Student: Which surface of the target does this binder cover? The target is a SWIM-type domain-containing protein from Haloferacales, and the design is a 64-residue minibinder.

Target sequence: MTSKPNVPNTTAESTVDAVDERDVRALTETMFVDREAPDFYRVRTQRGDEYVVDTREPACTCPDFQYRDVRCKHVRRVQFEAGELDPDTVAADVHTALDALDDRLAALAARRAEYVGLLSTIDRFERR

Starting binder: QSKRELEELLEKVKDDPEGKALIRRFMNIAEKNFGSLDDADSPISKRDVRMMINLYDSYLEEKQ

Folding the sequences together gives this model.
Amino acid sequence: MTSKPNVPNTTAESTVDAVDERDVRALTETMFVDREAPDFYRVRTQRGDEYVVDTREPACTCPDFQYRDVRCKHVRRVQFEAGELDPDTVAADVHTALDALDDRLAALAARRAEYVGLLSTIDRFERR
Amino acid sequence: QSKRELEELLEKVKDDPEGKALIRRFMNIAEKNFGSLDDADSPISKRDVRMMINLYDSYLEEKQ
Repeated sequence: MTSKPNVPNTTAESTVDAVDERDVRALTETMFVDREAPDFYRVRTQRGDEYVVDTREPACTCPDFQYRDVRCKHVRRVQFEAGELDPDTVAADVHTALDALDDRLAALAARRAEYVGLLSTIDRFERR
Repeated sequence: QSKRELEELLEKVKDDPEGKALIRRFMNIAEKNFGSLDDADSPISKRDVRMMINLYDSYLEEKQ
């Protein structure tokens, strides 16, 4: 029977998804936002695609919103720029994910130290 | 139904060149994004028509 290495199923794995990818893309992708009317914005991407965002419903003309009925990166970008959504909420999610990753790293380091210690124990046993 | 609402909107903007240009720009953006939005009664077309109506209402509100 072969033993497979177990990576601990830690809080890090369950909370890595705490950071919403649409928020990340809304903050990091190049988008140009121009107001068309109160609560309506035109969003132009680096590729030259254009979308219209309604911040009240909210709604967007993009496929992500139209087909999945979700708050797309374009809506989120406009909400960030308009002050309706605070980037610090994403920063808090990132900090949570980082804390979980730090816990996972510590657990892996402890496991490694146990195996190093085992090698020392085996070496002493063999010298007997 | 969405077709009737669109026709009503297009009639409403006839005498408003700036509003008409705004609605045309929206229509161009929406059609480009979906390539073949050719059914005014589709769920996607209904959302676009509703958005255009709300856009024009918002534009008129600012003009007041």

Tutor: The binder's second and third helices lie across the target's strands, the adjoining loops and a short helix, a surface mixing nonpolar patches with charged groups. All structures and binding outcomes here come from computation, not measurement.

Student: Each round is compared with the baseline, the best design so far. Tell me whether I29M affects binding.

Tutor: It doesn't appear to in the predictions, so the baseline stays. On the binder's second helix, Ile29 rests against target Arg42, Glu50, Tyr51 and Val52. Methionine trades the arginine contact for target Thr61, and is probably nonpolar and flexible enough to fill the same space.

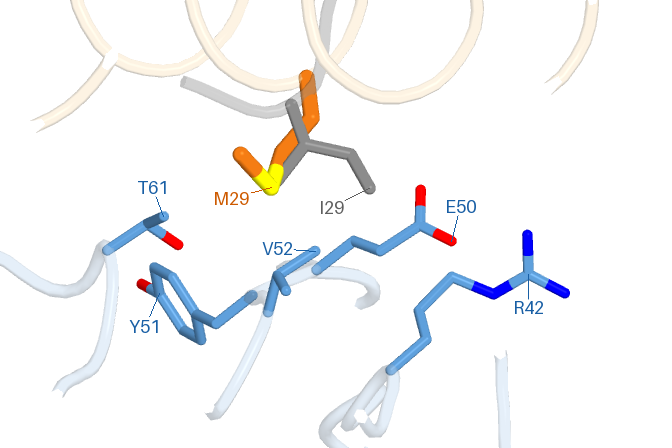
I29M beside target Arg42, Glu50, Tyr51, Val52 and Thr61, with the old side chain gray, the new one orange and target residues blue. Throughout, dashed lines are the polar contacts of just the one model drawn; some don't hold up in repeat predictions, and the text doesn't count them.

Student: Does the R47P/L55I variant bind less well than the baseline?

Tutor: Yes, it is predicted to bind less well. In the binder's third helix, Arg47 makes a hydrogen bond to the backbone of target Phe65 and a salt bridge to target Asp69, while Leu55 meets target Phe40. The variant cannot be placed reliably. Proline may disrupt the helix, but this round doesn't separate the two substitutions.

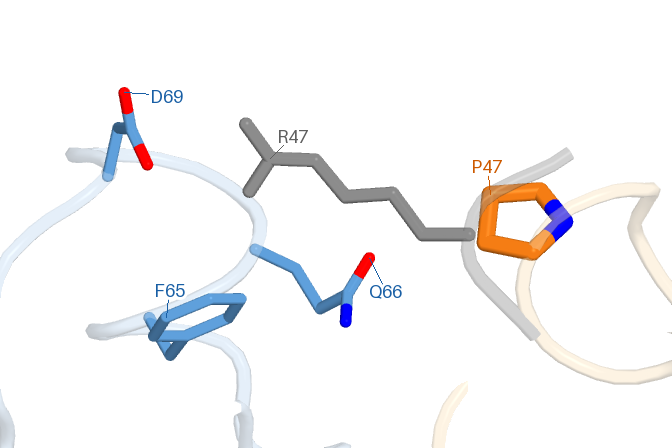
R47P with target Phe65, Gln66 and Asp69.

Student: I29N: good idea or bad idea for binding?

Tutor: A bad one; predicted binding drops. Asparagine gives up the isoleucine's packing and only grazes target Glu50. Two hydrogen bonds also go, from binder Asn33 to target Glu50's backbone and from binder Asp48 to target Gln66. A small polar group seems to cover this patch poorly.

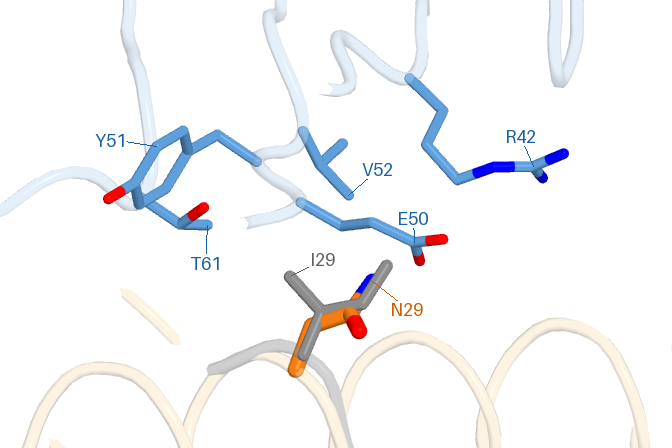
I29N with target Arg42, Glu50, Tyr51 and Val52.

Student: Is binding impaired by M51K?

Tutor: Yes, severely, in the prediction. Binder Met51, on the third helix, nestles among target Val52, Ala59, Cys60 and Thr61. No dependable complex emerges with lysine. It is similarly long and flexible, but probably pays heavily for burying its charge among uncharged residues.

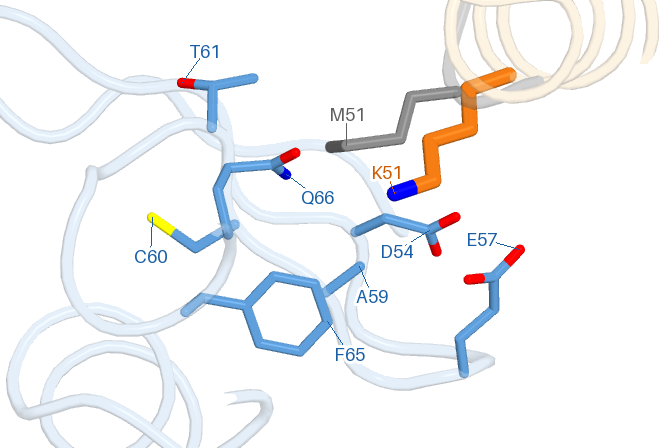
M51K with nearby target residues, including Ala59, Cys60 and Thr61.

Student: Is the R47K variant a stronger binder than the baseline?

Tutor: Yes, it is predicted to be stronger, and it becomes the baseline. Like arginine, binder Lys47 lies against target Phe65 and Gln66, but its hydrogen bond moves from the backbone of the first to that of the second. The salt bridge to target Asp69 is absent in this structure. The slimmer side chain may fit better, though the contacts don't clearly explain the gain.

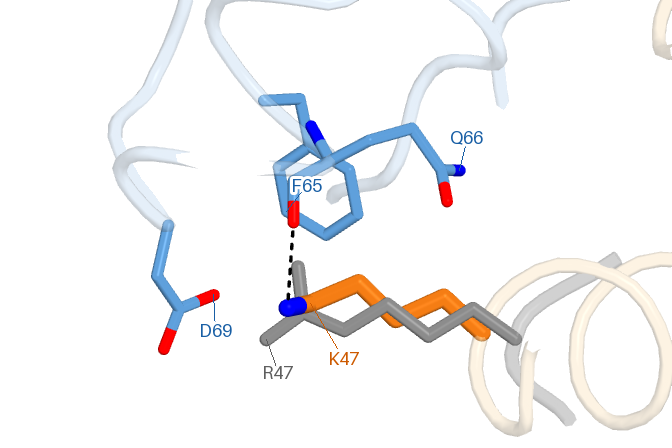
R47K with target Phe65, Gln66 and Asp69.

Student: Would A40S/L55R strengthen the binder's grip?

Tutor: No, the modelled grip weakens greatly, and the binder's placement becomes uncertain. Binder Ala40 sits in a loop with no lasting target contact, whereas binder Leu55 leans on the ring of target Phe40. Putting a charge at that nonpolar contact is the likelier cause, though it isn't tested alone.

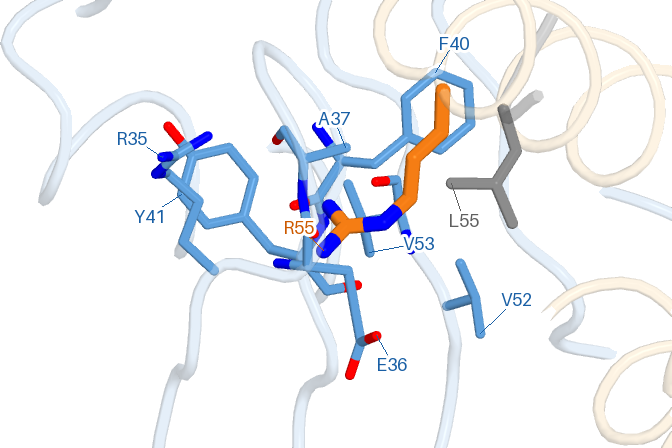
L55R, laid onto the earlier design's pose, near target Glu36, Ala37, Phe40 and Val52.

Student: Tell me whether N54V/L55F affects binding.

Tutor: It seems to: predicted binding weakens sharply. Binder Asn54 and Leu55 both touch target Phe40 in the baseline, and the variant has no trustworthy bound arrangement. Phenylalanine may be too bulky here, and valine is not an ideal helix residue. Either could matter, so adding hydrophobic surface is no guarantee of a better fit.

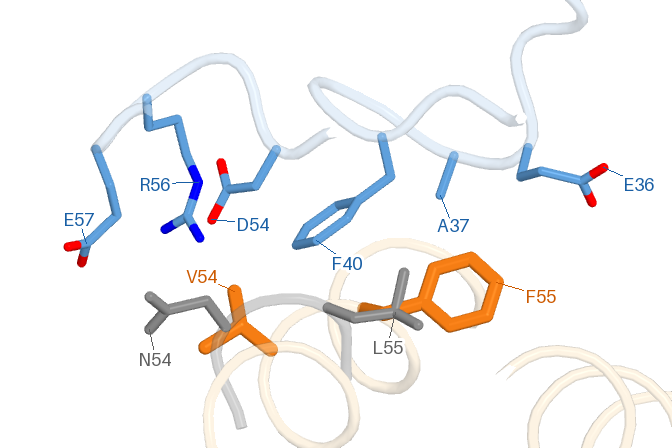
N54V/L55F with target Glu36, Ala37, Phe40 and Asp54.

Student: Does L22I/N54D bind less well than the baseline?

Tutor: Yes, far less well, by the prediction. In the baseline, Leu22 on the binder's second helix contacts target Glu36, and binder Asn54 contacts target Phe40. The variant's contacts are too uncertain to read. The new aspartate would sit near target Asp54 and Glu57, so repulsion is plausible, but this pair alone can't establish it.

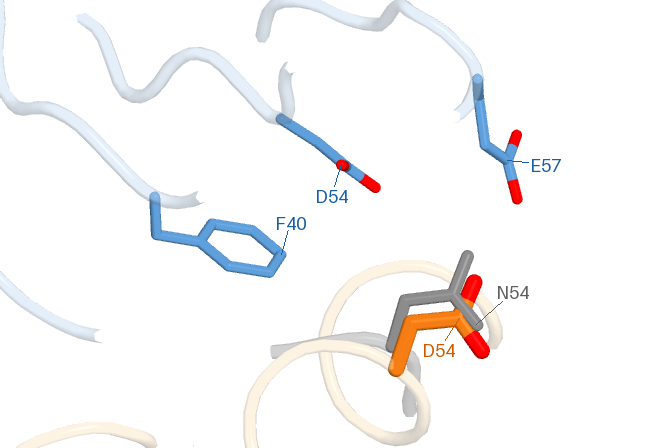
N54D with target Phe40, Asp54 and Glu57.

Student: And L22I alone: good idea or bad idea?

Tutor: Good idea; predicted affinity rises, and L22I joins R47K in the baseline. Isoleucine only brushes target Glu36, where leucine makes fuller contact, so the contacts don't account for the improvement. The result does point to N54D as the likely liability in the previous round.

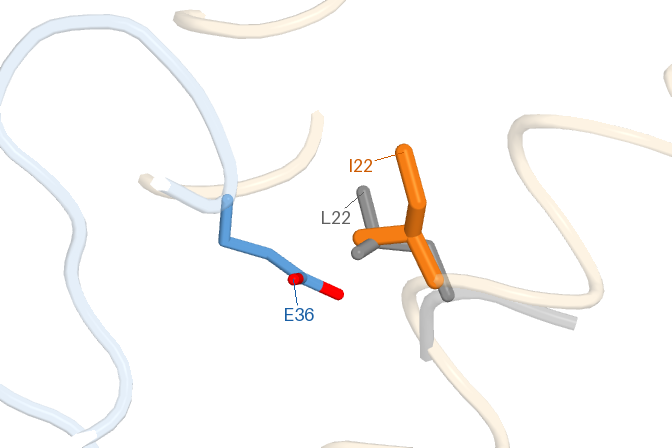
L22I with target Glu36.

Student: Is binding impaired by F26H/S58Y?

Tutor: No, it is predicted to be preserved, and the baseline is unchanged. Phe26, on the binder's second helix, covers target Val52 and Thr61; histidine keeps only the valine. On the third helix, replacing Ser58 removes a hydrogen bond to target Pro38's backbone, but tyrosine spreads over target Pro38, Asp39, Phe40 and Arg56. Binder Glu61 also gains a salt bridge to that arginine. Gains and losses may cancel.

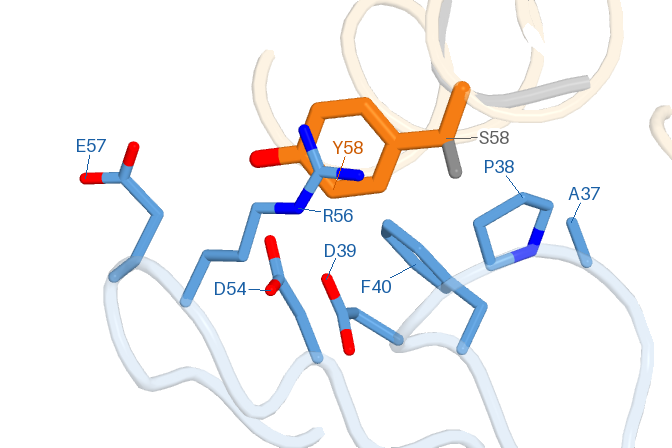
S58Y with target Pro38, Asp39, Phe40 and Arg56.

Student: Is S36P/S45V a stronger binder than the baseline?

Tutor: Yes, stronger as computed, and both substitutions carry forward. Binder Ser36, in a loop, skims target Tyr67, and binder Ser45, in the third helix, hydrogen-bonds to target Gln66. Neither replacement holds a steady target contact, but their neighbors shift. Binder Phe34 gains target Cys62, and binder Ile44 gains target Gln66 and Tyr67. Meanwhile binder Asn33 loses a hydrogen bond to target Thr61, and binder Lys47 leaves target Phe65. The pair may help by reshaping or stiffening the loop region, though neither can be credited alone.

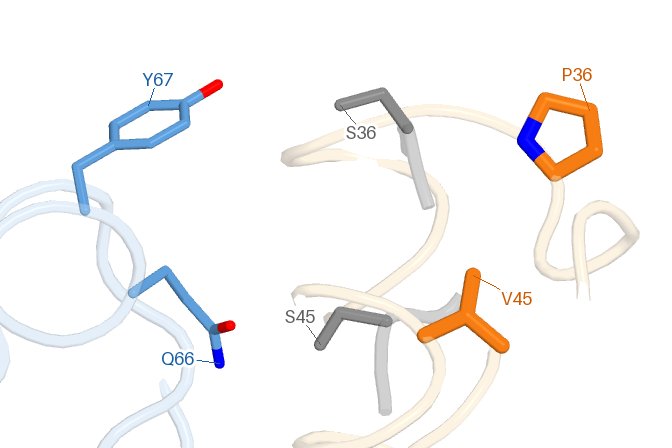
S36P/S45V with target Gln66 and Tyr67.

Student: Would F26R/F34N strengthen the grip?

Tutor: No, the expected grip is much weaker. Binder Arg26 still reaches target Val52 and Thr61, and a salt bridge forms between binder Glu61 and target Arg56. But where Phe34, on the binder's second helix, presses against target Cys62, Pro63, Gln66 and Tyr67, asparagine makes only glancing contact. Losing that ring probably hurts, and the arginine's charge may too.

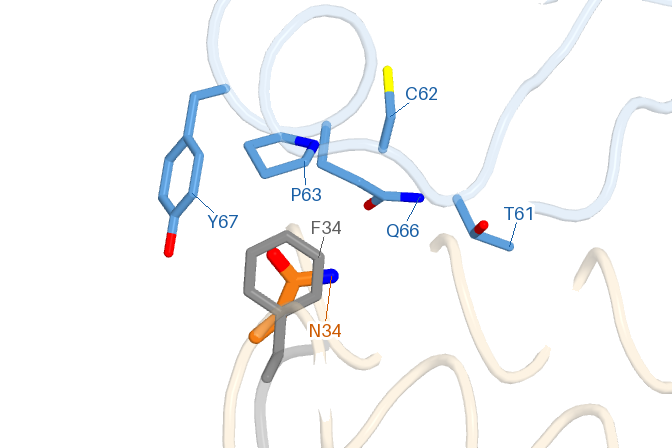
F34N with target Thr61, Cys62, Pro63, Gln66 and Tyr67.

Student: Tell me whether F34H affects binding.

Tutor: It seems to: computed binding falls steeply. Of the phenylalanine's four partners, histidine retains only target Gln66. New hydrogen bonds from binder Asn33 to target Thr61 don't compensate. This single substitution suggests that the site needs a broad nonpolar face, which a smaller, polar ring cannot supply.

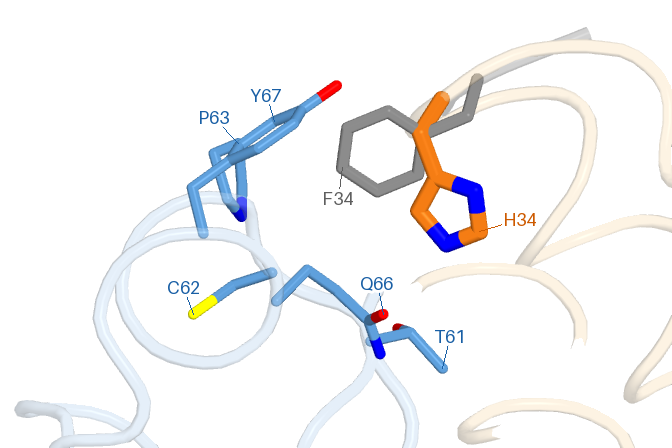
F34H with target Thr61, Cys62, Pro63, Gln66 and Tyr67.

Student: Does the A40F variant bind less well than the baseline?

Tutor: No, about as well in the prediction, so the baseline stands. Neither alanine nor phenylalanine at this binder loop position engages the target consistently, so the added ring apparently has nothing to bind.

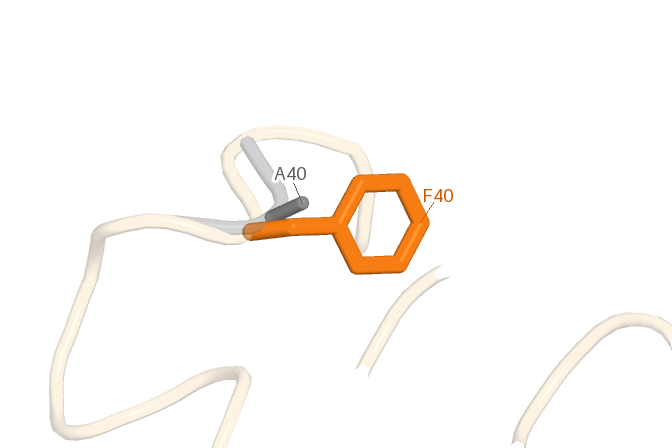
A40F, with no target residue close enough to be drawn.

Student: What about I29Y, good idea or bad?

Tutor: Bad; predicted binding drops a long way. Tyrosine still touches target Arg42, Glu50 and Val52, and adds a hydrogen bond to that glutamate. However, it loses target Tyr51, and binder Asn33 loses its bond to target Glu50's backbone. Since methionine is tolerated and asparagine isn't, the position seems to favor a nonpolar chain of moderate size.

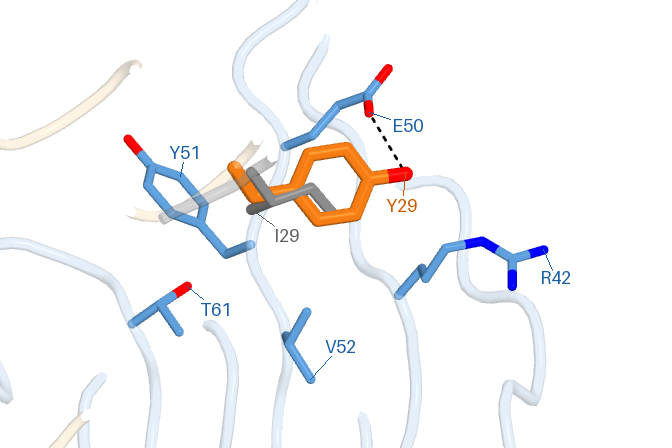
I29Y with target Arg42, Glu50, Tyr51 and Val52.

Student: Is binding impaired by I44K?

Tutor: Yes, modelled binding is impaired. Ile44, on the binder's third helix, sits against target Gln66 and Tyr67, while lysine scarcely reaches the glutamine and misses the tyrosine. Its charged tip probably prefers water, leaving that surface less well covered.

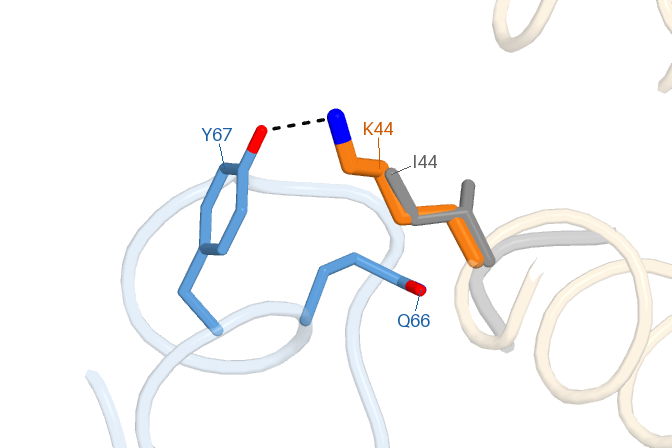
I44K with target Gln66 and Tyr67.

Student: Is the F26L variant a stronger binder than the baseline?

Tutor: No, it is predicted to be weaker. Leucine keeps target Val52 but loses target Thr61, and a new salt bridge from binder Glu61 to target Arg56 doesn't make up the difference. The ring's reach seems useful. Histidine loses the same contact without an overall penalty, but it is flat like phenylalanine and comes with S58Y, which may compensate.

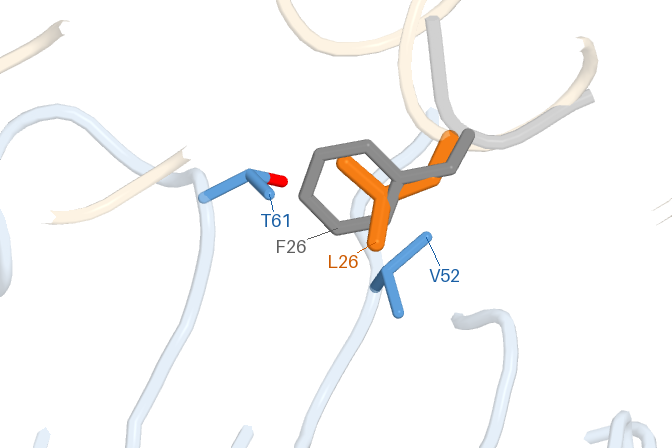
F26L with target Val52 and Thr61.

Student: Would L55I/E62D strengthen the grip?

Tutor: No, it greatly weakens the predicted grip. Binder Ile55 still meets target Phe40. Near the end of the third helix, Asp62 stays against target Pro38 but lacks the glutamate's salt bridge to target Arg35, probably because it is shorter. Farther away, binder Ile22 loses target Glu36, and binder Lys47 loses the salt bridge to target Asp69 that it makes in this baseline. Both pairs containing L55I fare poorly, but neither isolates it.

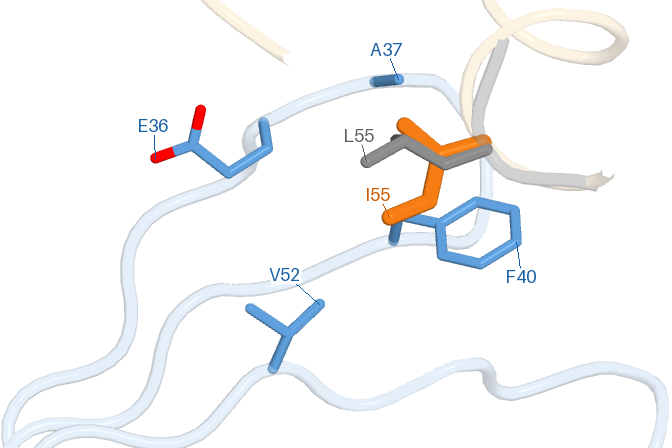
L55I with target Glu36, Ala37, Phe40 and Val52.

Student: Which design is best overall?

Tutor: The one carrying L22I/S36P/S45V/R47K. It is predicted to bind far better than the start, with a confidently modelled interface.

Final binder: QSKRELEELLEKVKDDPEGKAIIRRFMNIAEKNFGPLDDADSPIVKKDVRMMINLYDSYLEEKQ

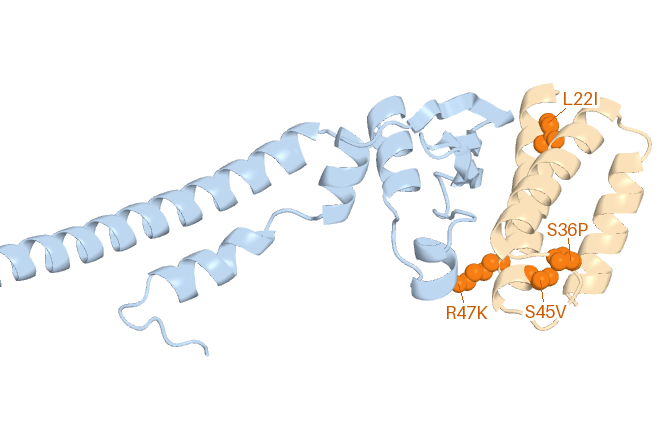
The whole final complex, with the target pale blue, the binder pale orange and the side chains that differ from the start as orange spheres.

Student: So what does this target want from a binder?

Tutor: The predictions favor a closely fitted nonpolar center. On the binder, that means phenylalanine at 26 and isoleucine or methionine at 29 over the strands around target Val52, methionine at 51 against the loop from target Ala59 to Thr61, and phenylalanine at 34 with isoleucine at 44 against the short helix. Binder Asn54 and Leu55 look worth keeping beside target Phe40, although that evidence comes from paired substitutions.

Around this center, the favored design has Asn33, Lys47 and Ser58 hydrogen-bonding to the target's backbone, and Asp48 bonding to target Gln66. Binder Arg25, Lys47 and Glu62 pair with target Glu36, Asp69 and Arg35, respectively. The predictions also prefer binder Ile22, and Pro36 together with Val45, despite little direct contact.

They disfavor lysine at binder positions 44 and 51, smaller polar residues at 34, asparagine or tyrosine at 29, and leucine at 26. More tentatively, they argue against proline at 47, a negative charge at 54, replacing the leucine at 55 and shortening the acid at 62.